The target is a Mutator family transposase from the Terrabacteria group, possibly a single domain of the protein. Its binding site combines β-strands near the N-terminus with the surrounding helices and loops. The binder, an 86-residue miniprotein, has three helices and a final strand that pairs with the target's strands. All structures and binding outcomes here come from computation, and none has been measured.

Target sequence: MAFVIAIGVTDTGEREVLGFDIGTSEDGEFWTEFLRGLKERGLRGVRLVISDAHLGLRQAISEVLTGAAWQRCKVHTLRNVLSQVPKKQQPMVAAIIRTIFAQPTQEAAREQLRRVVEELRSKFPKAMQILEAAEEDVLAFMALPGEHWRQICSTNPLERLNREMRRRMDVVGIFPNRESVLRLMGSILQEQHEEWMVSRRYFSLESMAKLKPDQTLLASASVLQK

Starting binder sequence: MSELERVLRLLLERKRRGASSRVGVRLLLLAFRVYLREVREAAREGGPGAAEEASERNIELMRRYTRRLEIRPDPVIIVINTIEYN

A model of the two together, with the target as the first chain:
Amino acid sequence: MAFVIAIGVTDTGEREVLGFDIGTSEDGEFWTEFLRGLKERGLRGVRLVISDAHLGLRQAISEVLTGAAWQRCKVHTLRNVLSQVPKKQQPMVAAIIRTIFAQPTQEAAREQLRRVVEELRSKFPKAMQILEAAEEDVLAFMALPGEHWRQICSTNPLERLNREMRRRMDVVGIFPNRESVLRLMGSILQEQHEEWMVSRRYFSLESMAKLKPDQTLLASASVLQK
Amino acid sequence: MSELERVLRLLLERKRRGASSRVGVRLLLLAFRVYLREVREAAREGGPGAAEEASERNIELMRRYTRRLEIRPDPVIIVINTIEYN
Repeated sequence: MAFVIAIGVTDTGEREVLGFDIGTSEDGEFWTEFLRGLKERGLRGVRLVISDAHLGLRQAISEVLTGAAWQRCKVHTLRNVLSQVPKKQQPMVAAIIRTIFAQPTQEAAREQLRRVVEELRSKFPKAMQILEAAEEDVLAFMALPGEHWRQICSTNPLERLNREMRRRMDVVGIFPNRESVLRLMGSILQEQHEEWMVSRRYFSLESMAKLKPDQTLLASASVLQK
Repeated sequence: MSELERVLRLLLERKRRGASSRVGVRLLLLAFRVYLREVREAAREGGPGAAEEASERNIELMRRYTRRLEIRPDPVIIVINTIEYN
């Protein structure tokens, strides 16, 4: 079972929570119904979907979000490539691979990737096989306007929010059952709720002229966005 | 009306009035806190079976209200985050 959150990012970089659901991440029908539900609510113009690798999800994106590309995480891809390079040479190979992402256009990045593969294939054949196979999925973000690339390609604020939420859920380690997960989440979230109540009293003393009723909530949420 | 439903109505109302993404995230986190608090209260009052029923009810409230949020502006990118549990 999985708890699923969809977060949208506009062309100005604003983030929105699009929806939640609970389902089986191995079930392609779950993913198809989830994405179709978003379209019924007005979802349009999706260019890129960033996610963990789920076969059913990749198939559902192709079927439901026509024209959207799946973005493979750049950081994990680089890590996979370097895992096939001796440690002594990893800094050099990483520097060469970084030149791919420094290109001004997607076409130039594809050309640079192919040059890098040609240059390094004889010395690092397995590493270059991984890099070559990832060309489409790791460069998908470059089909979007360049002013957004910083927000969507690396450990950007969107990825930081997802890591922060995952980190809080992973602190317990193994989640053997739903009740254990709910108790842990309840404890963490109750602690945040108590902090919010304390902050609200403090702001109420200061807010007689200036603060909106929801400013205490903004303080709590900003911790998760950092 | 439950506290969870009140929070979800506030989320819907604020988003309809154009609330920022930061405000939306805060209200979402508050909704998760209230969700779990109500489940824990049900467990204290009626044991594990009552907790299970409260959890199912609260998930359905979350689904119902998020389905009422129109998607605006049109997102260019979607991030889908999955959290596994047993």

Each round alters the working design, the best binder so far, and is judged against it.

## Round 1: Position 71

What happens on changing isoleucine 71 to glutamine? This binder loop residue rests against the target's Leu18, Leu38, Arg41 and Leu43. The variant is predicted to bind worse. It has no reliable pose, so its contacts are unknown, but a polar amide probably suits this leucine-rich patch poorly.

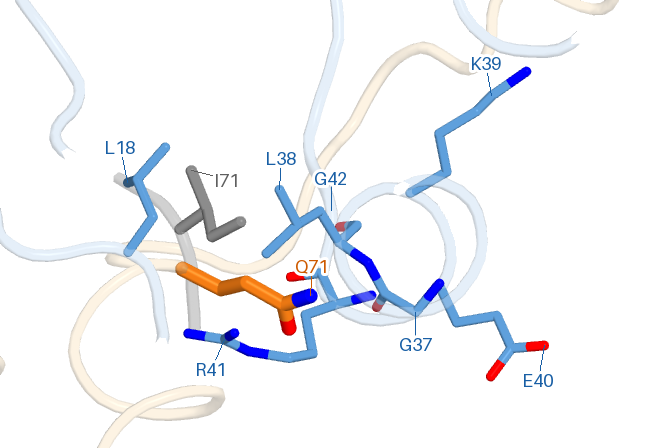
Isoleucine 71 (gray) to glutamine (orange), overlaid on the earlier pose, near target Leu18, Leu38 and Arg41 (blue). Only one of the repeated predictions is pictured each time, with dashes for its possible hydrogen bonds; the text goes by what most predictions agree on, which may be fewer bonds.

## Round 2: Position 77

On the binder's strand, Ile77 touches target Val9 and Leu48. How does isoleucine 77 to tyrosine fare? Predicted binding is stronger, and Tyr77 enters the working design. It keeps those contacts, reaches target Leu144, His148, Ile152 and Phe203, and hydrogen-bonds to His148. The larger ring seems to fill unused space while finding a partner for its hydroxyl.

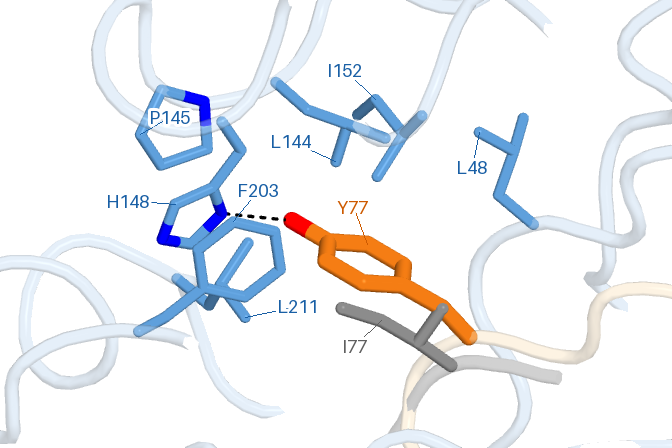
Isoleucine 77 to tyrosine, near target Leu48, Leu144, His148 and Ile152.

## Round 3: Positions 66 and 78

What follows from pairing threonine 66 to asparagine with isoleucine 78 to valine? The binder's Thr66, in its third helix, makes a backbone hydrogen bond to target Arg41, while its strand residue Ile78 contacts target Leu18, Leu43 and Val46. The pair is expected to reduce affinity. The pose shifts, Asn66 bonds to target Arg183 and Ser187 instead, and the shorter Val78 loses Leu43. Either substitution could be responsible.

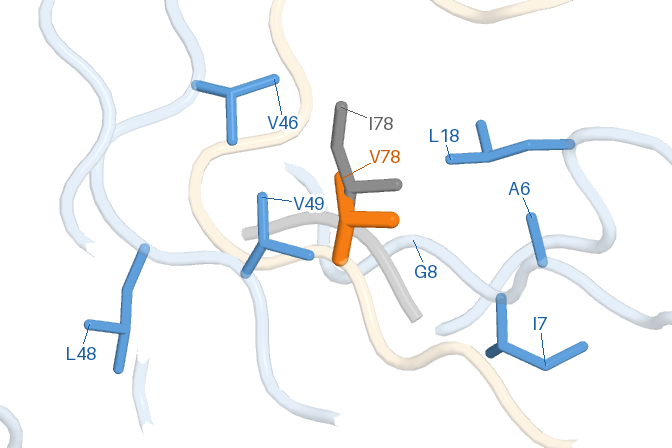
Isoleucine 78 to valine, near target Leu18, Val46 and Leu48.

## Round 4: Positions 72 and 85

The binder's loop residue Arg72 grazes target Glu16, and its strand residue Tyr85 lies against target Met1, Ala2, Ile22 and several residues from Pro176 to Val181. What do arginine 72 to lysine and tyrosine 85 to phenylalanine do together? They are predicted to improve binding, and both are kept. Phe85 gains target Phe3 and leaves Pro176, Asn177 and Arg178, while Lys72 sits near the like-charged target Arg44. A ring without a hydroxyl may suit the nonpolar surroundings, but neither change is tested alone.

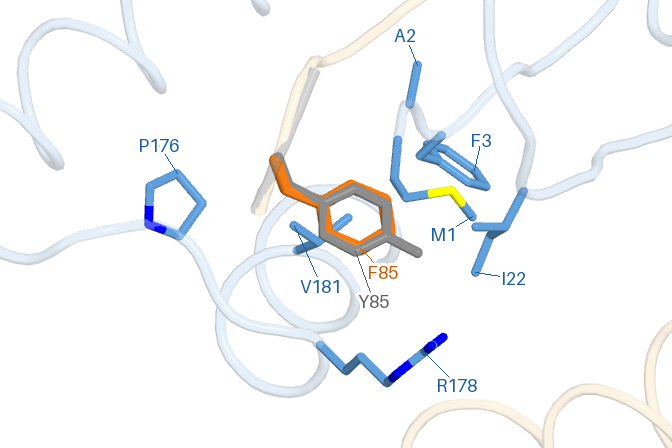
Tyrosine 85 to phenylalanine, near target Met1, Phe3 and Ile22.

## Round 5: Positions 15 and 40

What comes of lysine 15 to glutamine with arginine 40 to alanine? From the binder's first and second helices, these residues form salt bridges to target Glu16 and Glu179, respectively. Predicted binding is far weaker. Neither replacement holds a steady target contact. The lost charge pairs are the likely cause, though their shares cannot be separated.

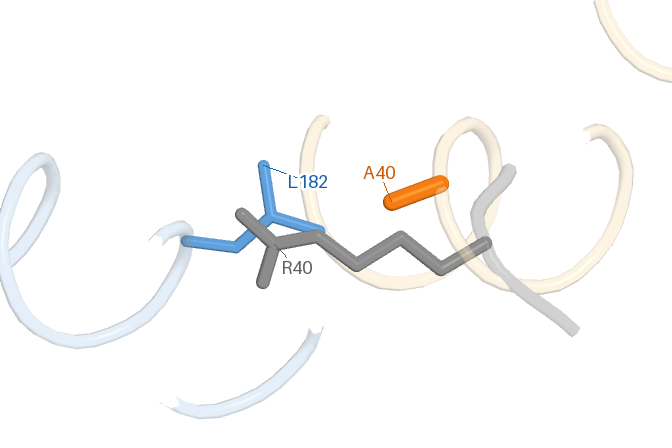
Arginine 40 to alanine, near target Leu182.

## Round 6: Position 66

How does threonine 66 to asparagine behave alone? Besides its backbone bond to target Arg41, the threonine leans on target Phe20. This variant is predicted to bind far worse. The pose moves, Asn66 bonds to target Ser187, and binder Lys15 trades target Glu16 for Glu191 and Glu194. Threonine's methyl group may help seat the helix on Phe20. This substitution could account for the loss in round 3, leaving the effect of Val78 unresolved.

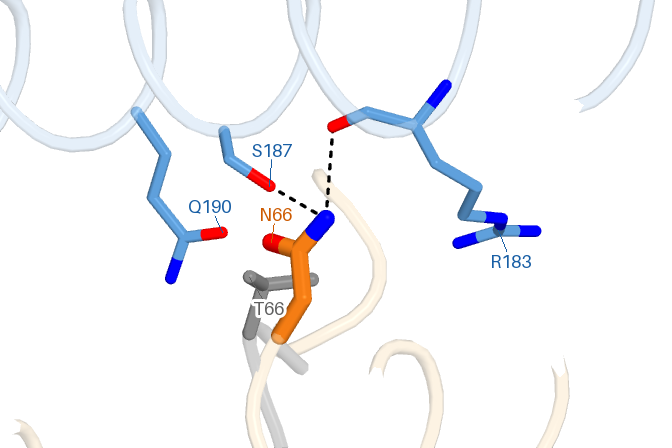
Threonine 66 to asparagine, near target Arg183, Ser187 and Gln190.

## Round 7: Position 82

The binder's strand residue Thr82 touches target Val4, Trp31 and His54, and its side chain hydrogen-bonds to His54. What does threonine 82 to isoleucine do? It is predicted to impair binding. Isoleucine still meets Trp31 and His54 but loses the hydrogen bond, suggesting that the hydroxyl is worth more here than added bulk.

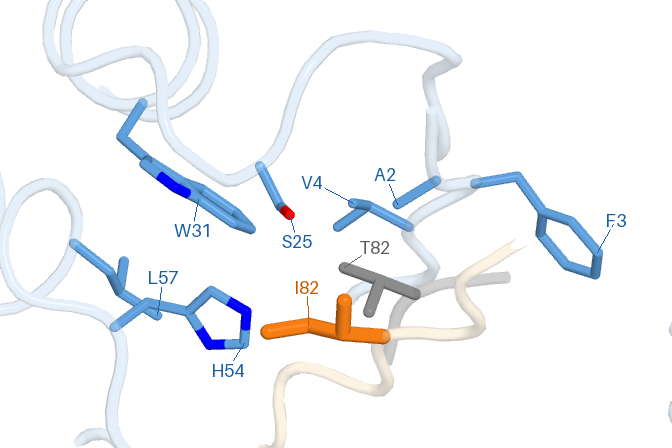
Threonine 82 to isoleucine, near target Val4, Trp31 and His54.

## Round 8: Position 52

What about glutamate 52 to alanine, at a site in the binder's third helix with no lasting target contact? The substitution is expected to reduce affinity. Alanine makes no steady contact either, and although contacts elsewhere rearrange, they offer no clear explanation.

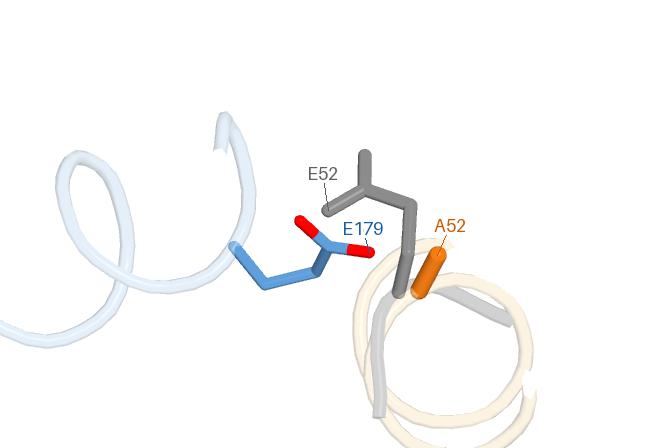
Glutamate 52 to alanine, near target Glu179.

## Round 9: Position 74

In the binder's loop, Asp74 forms a salt bridge with target Arg44 and a backbone bond with target Asp11. What is the effect of aspartate 74 to asparagine? Predicted binding is weaker. Asn74 bonds instead to the backbone of target Gly42 and Arg44. These neutral interactions apparently fail to replace the lost ones.

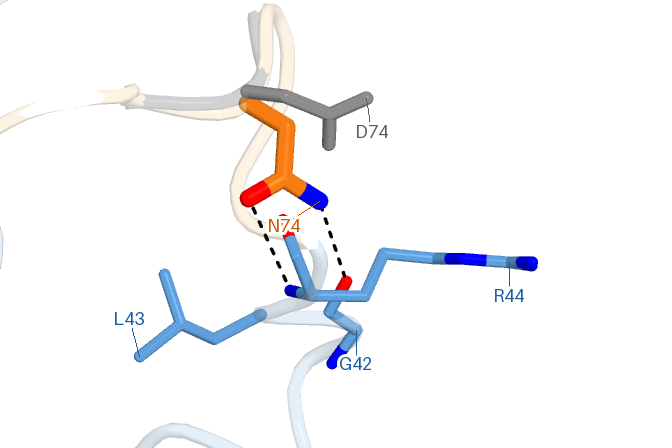
Aspartate 74 to asparagine, near target Gly42, Leu43 and Arg44.

## Round 10: Position 86

The binder's last residue only brushes target Pro176. Does asparagine 86 to leucine matter? The variant is predicted to bind worse. Leucine makes the same glancing contact, so the local picture does not explain the loss.

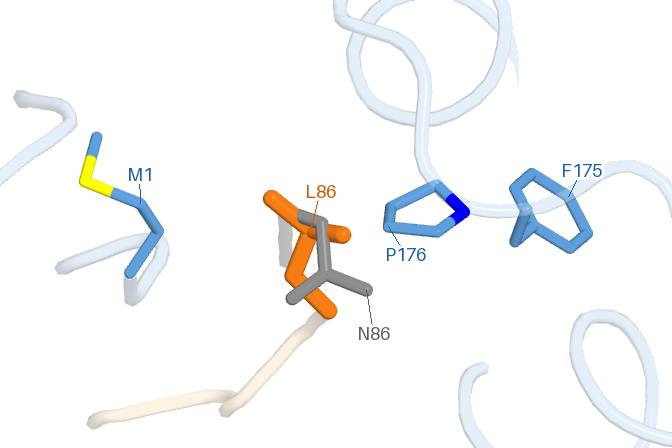
Asparagine 86 to leucine, near target Met1, Phe175 and Pro176.

## Round 11: Position 63

From the binder's third helix, Arg63 forms a salt bridge with target Asp21 and bonds to the backbone of target Ile22. How does arginine 63 to lysine compare? It is predicted to impair binding. Lys63 loses both partners and lies against target Glu179 and the like-charged Arg183. Arginine's branched tip can probably bridge two acceptors in a way lysine cannot.

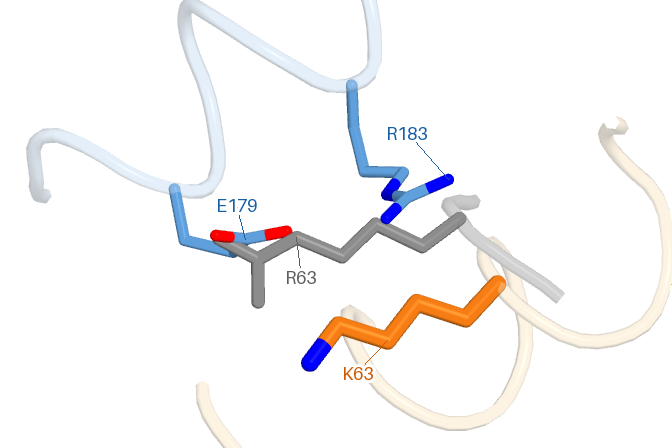
Arginine 63 to lysine, near target Glu179 and Arg183.

## Round 12: Position 83

What results from isoleucine 83 to leucine? This binder strand residue pairs its backbone with target Phe3 and touches target Asn162 and Ile188. Predicted binding weakens. The backbone bond survives, but the side chain turns to target Met165 and Met169. Isoleucine's β-branching, which favors strands, may be the difference.

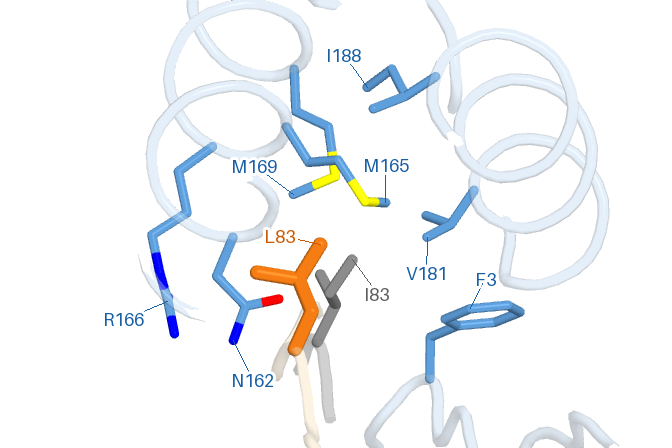
Isoleucine 83 to leucine, near target Phe3, Asn162, Met165 and Met169.

## Round 13: Position 70

The binder's loop residue Glu70 has only slight contact with target Arg41. What does glutamate 70 to threonine bring? It is expected to reduce affinity. Thr70 skims target Val17 and Arg41, the pose shifts, and binder Lys15 loses its salt bridge to target Glu16. The faint contacts at position 70 do not explain that movement.

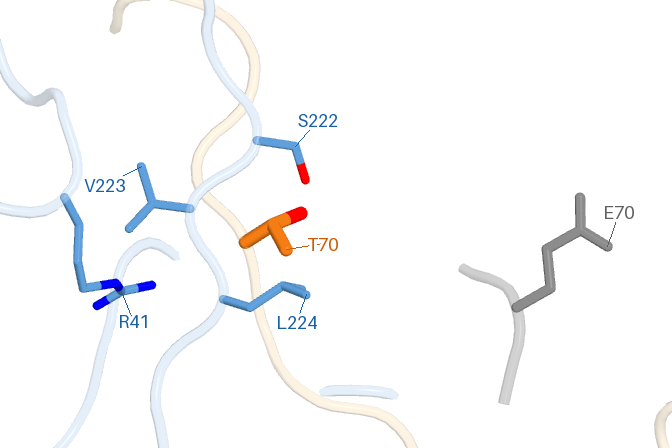
Glutamate 70 to threonine, near target Arg41.

## Round 14: Position 32

On the binder's second helix, Phe32 nestles among target Phe20, Leu182, Met185 and Leu189. What happens with phenylalanine 32 to leucine? The variant is predicted to bind worse. Leu32 does no more than graze target Gly186, and is probably too small to span this hydrophobic surface.

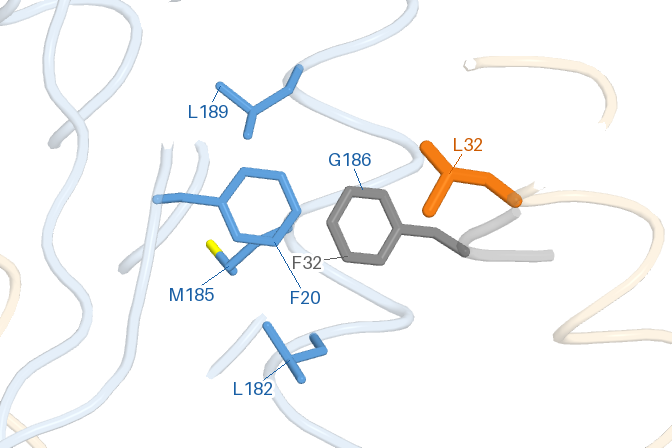
Phenylalanine 32 to leucine, near target Phe20, Leu182, Met185 and Leu189.

## Round 15: Position 26

Also on the binder's second helix, Arg26 has no persistent target contact. How does arginine 26 to glutamate fare? Predicted binding is far stronger, and the substitution is kept. In a shifted pose, the glutamate rests on target Met165, and binder Leu8 and Leu11 gain contact with target Phe20. It forms no salt bridge, but reversing the charge may ease the approach to target Arg166 and Arg168.

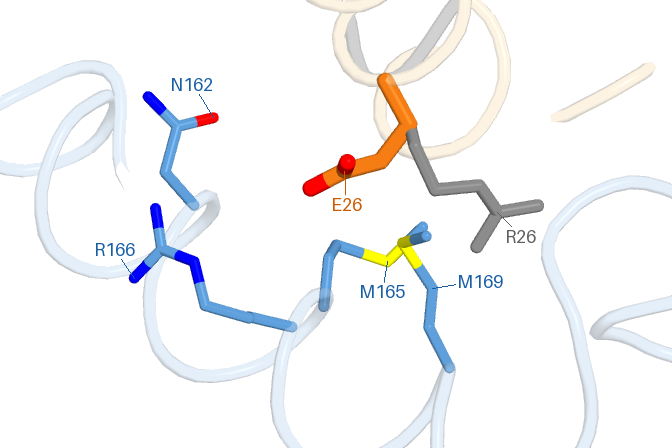
Arginine 26 to glutamate, near target Asn162, Met165, Arg166 and Met169.

## The resulting design

The best design carries the binder substitutions Glu26, Lys72, Tyr77 and Phe85. It is predicted to bind far better than the start, with a confidently modelled interface.

Final binder sequence: MSELERVLRLLLERKRRGASSRVGVELLLLAFRVYLREVREAAREGGPGAAEEASERNIELMRRYTRRLEIKPDPVYIVINTIEFN

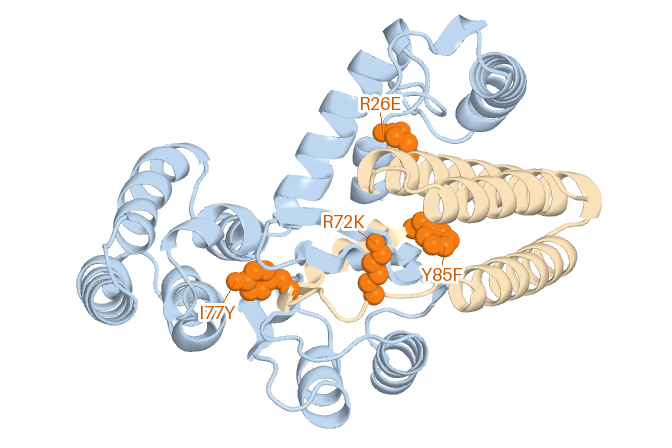
The final complex, with the target pale blue, the binder pale orange and the changed side chains as orange spheres.

## What this target wants

The predictions favor a binder strand, residues 76 to 85, paired with the target's backbone. Along it they favor tyrosine at 77 reaching target His148, threonine at 82 bonding to target His54, and isoleucine at 83. Phenylalanine at 85 is supported only together with lysine at 72.

In the binder's loop and helices, they favor hydrophobic isoleucine at 71, a large aromatic at 32, threonine at 66 against target Phe20, and arginine at 63 facing target Asp21. Glutamate is preferred to arginine at 26, and aspartate to asparagine at 74.

The predictions argue against polar amides at binder positions 66 and 71, a smaller side chain at 32, and neutralizing Lys15 and Arg40 together. Positions with little contact are not automatically free to change, since substitutions at 52, 70 and 86 all weaken predicted binding.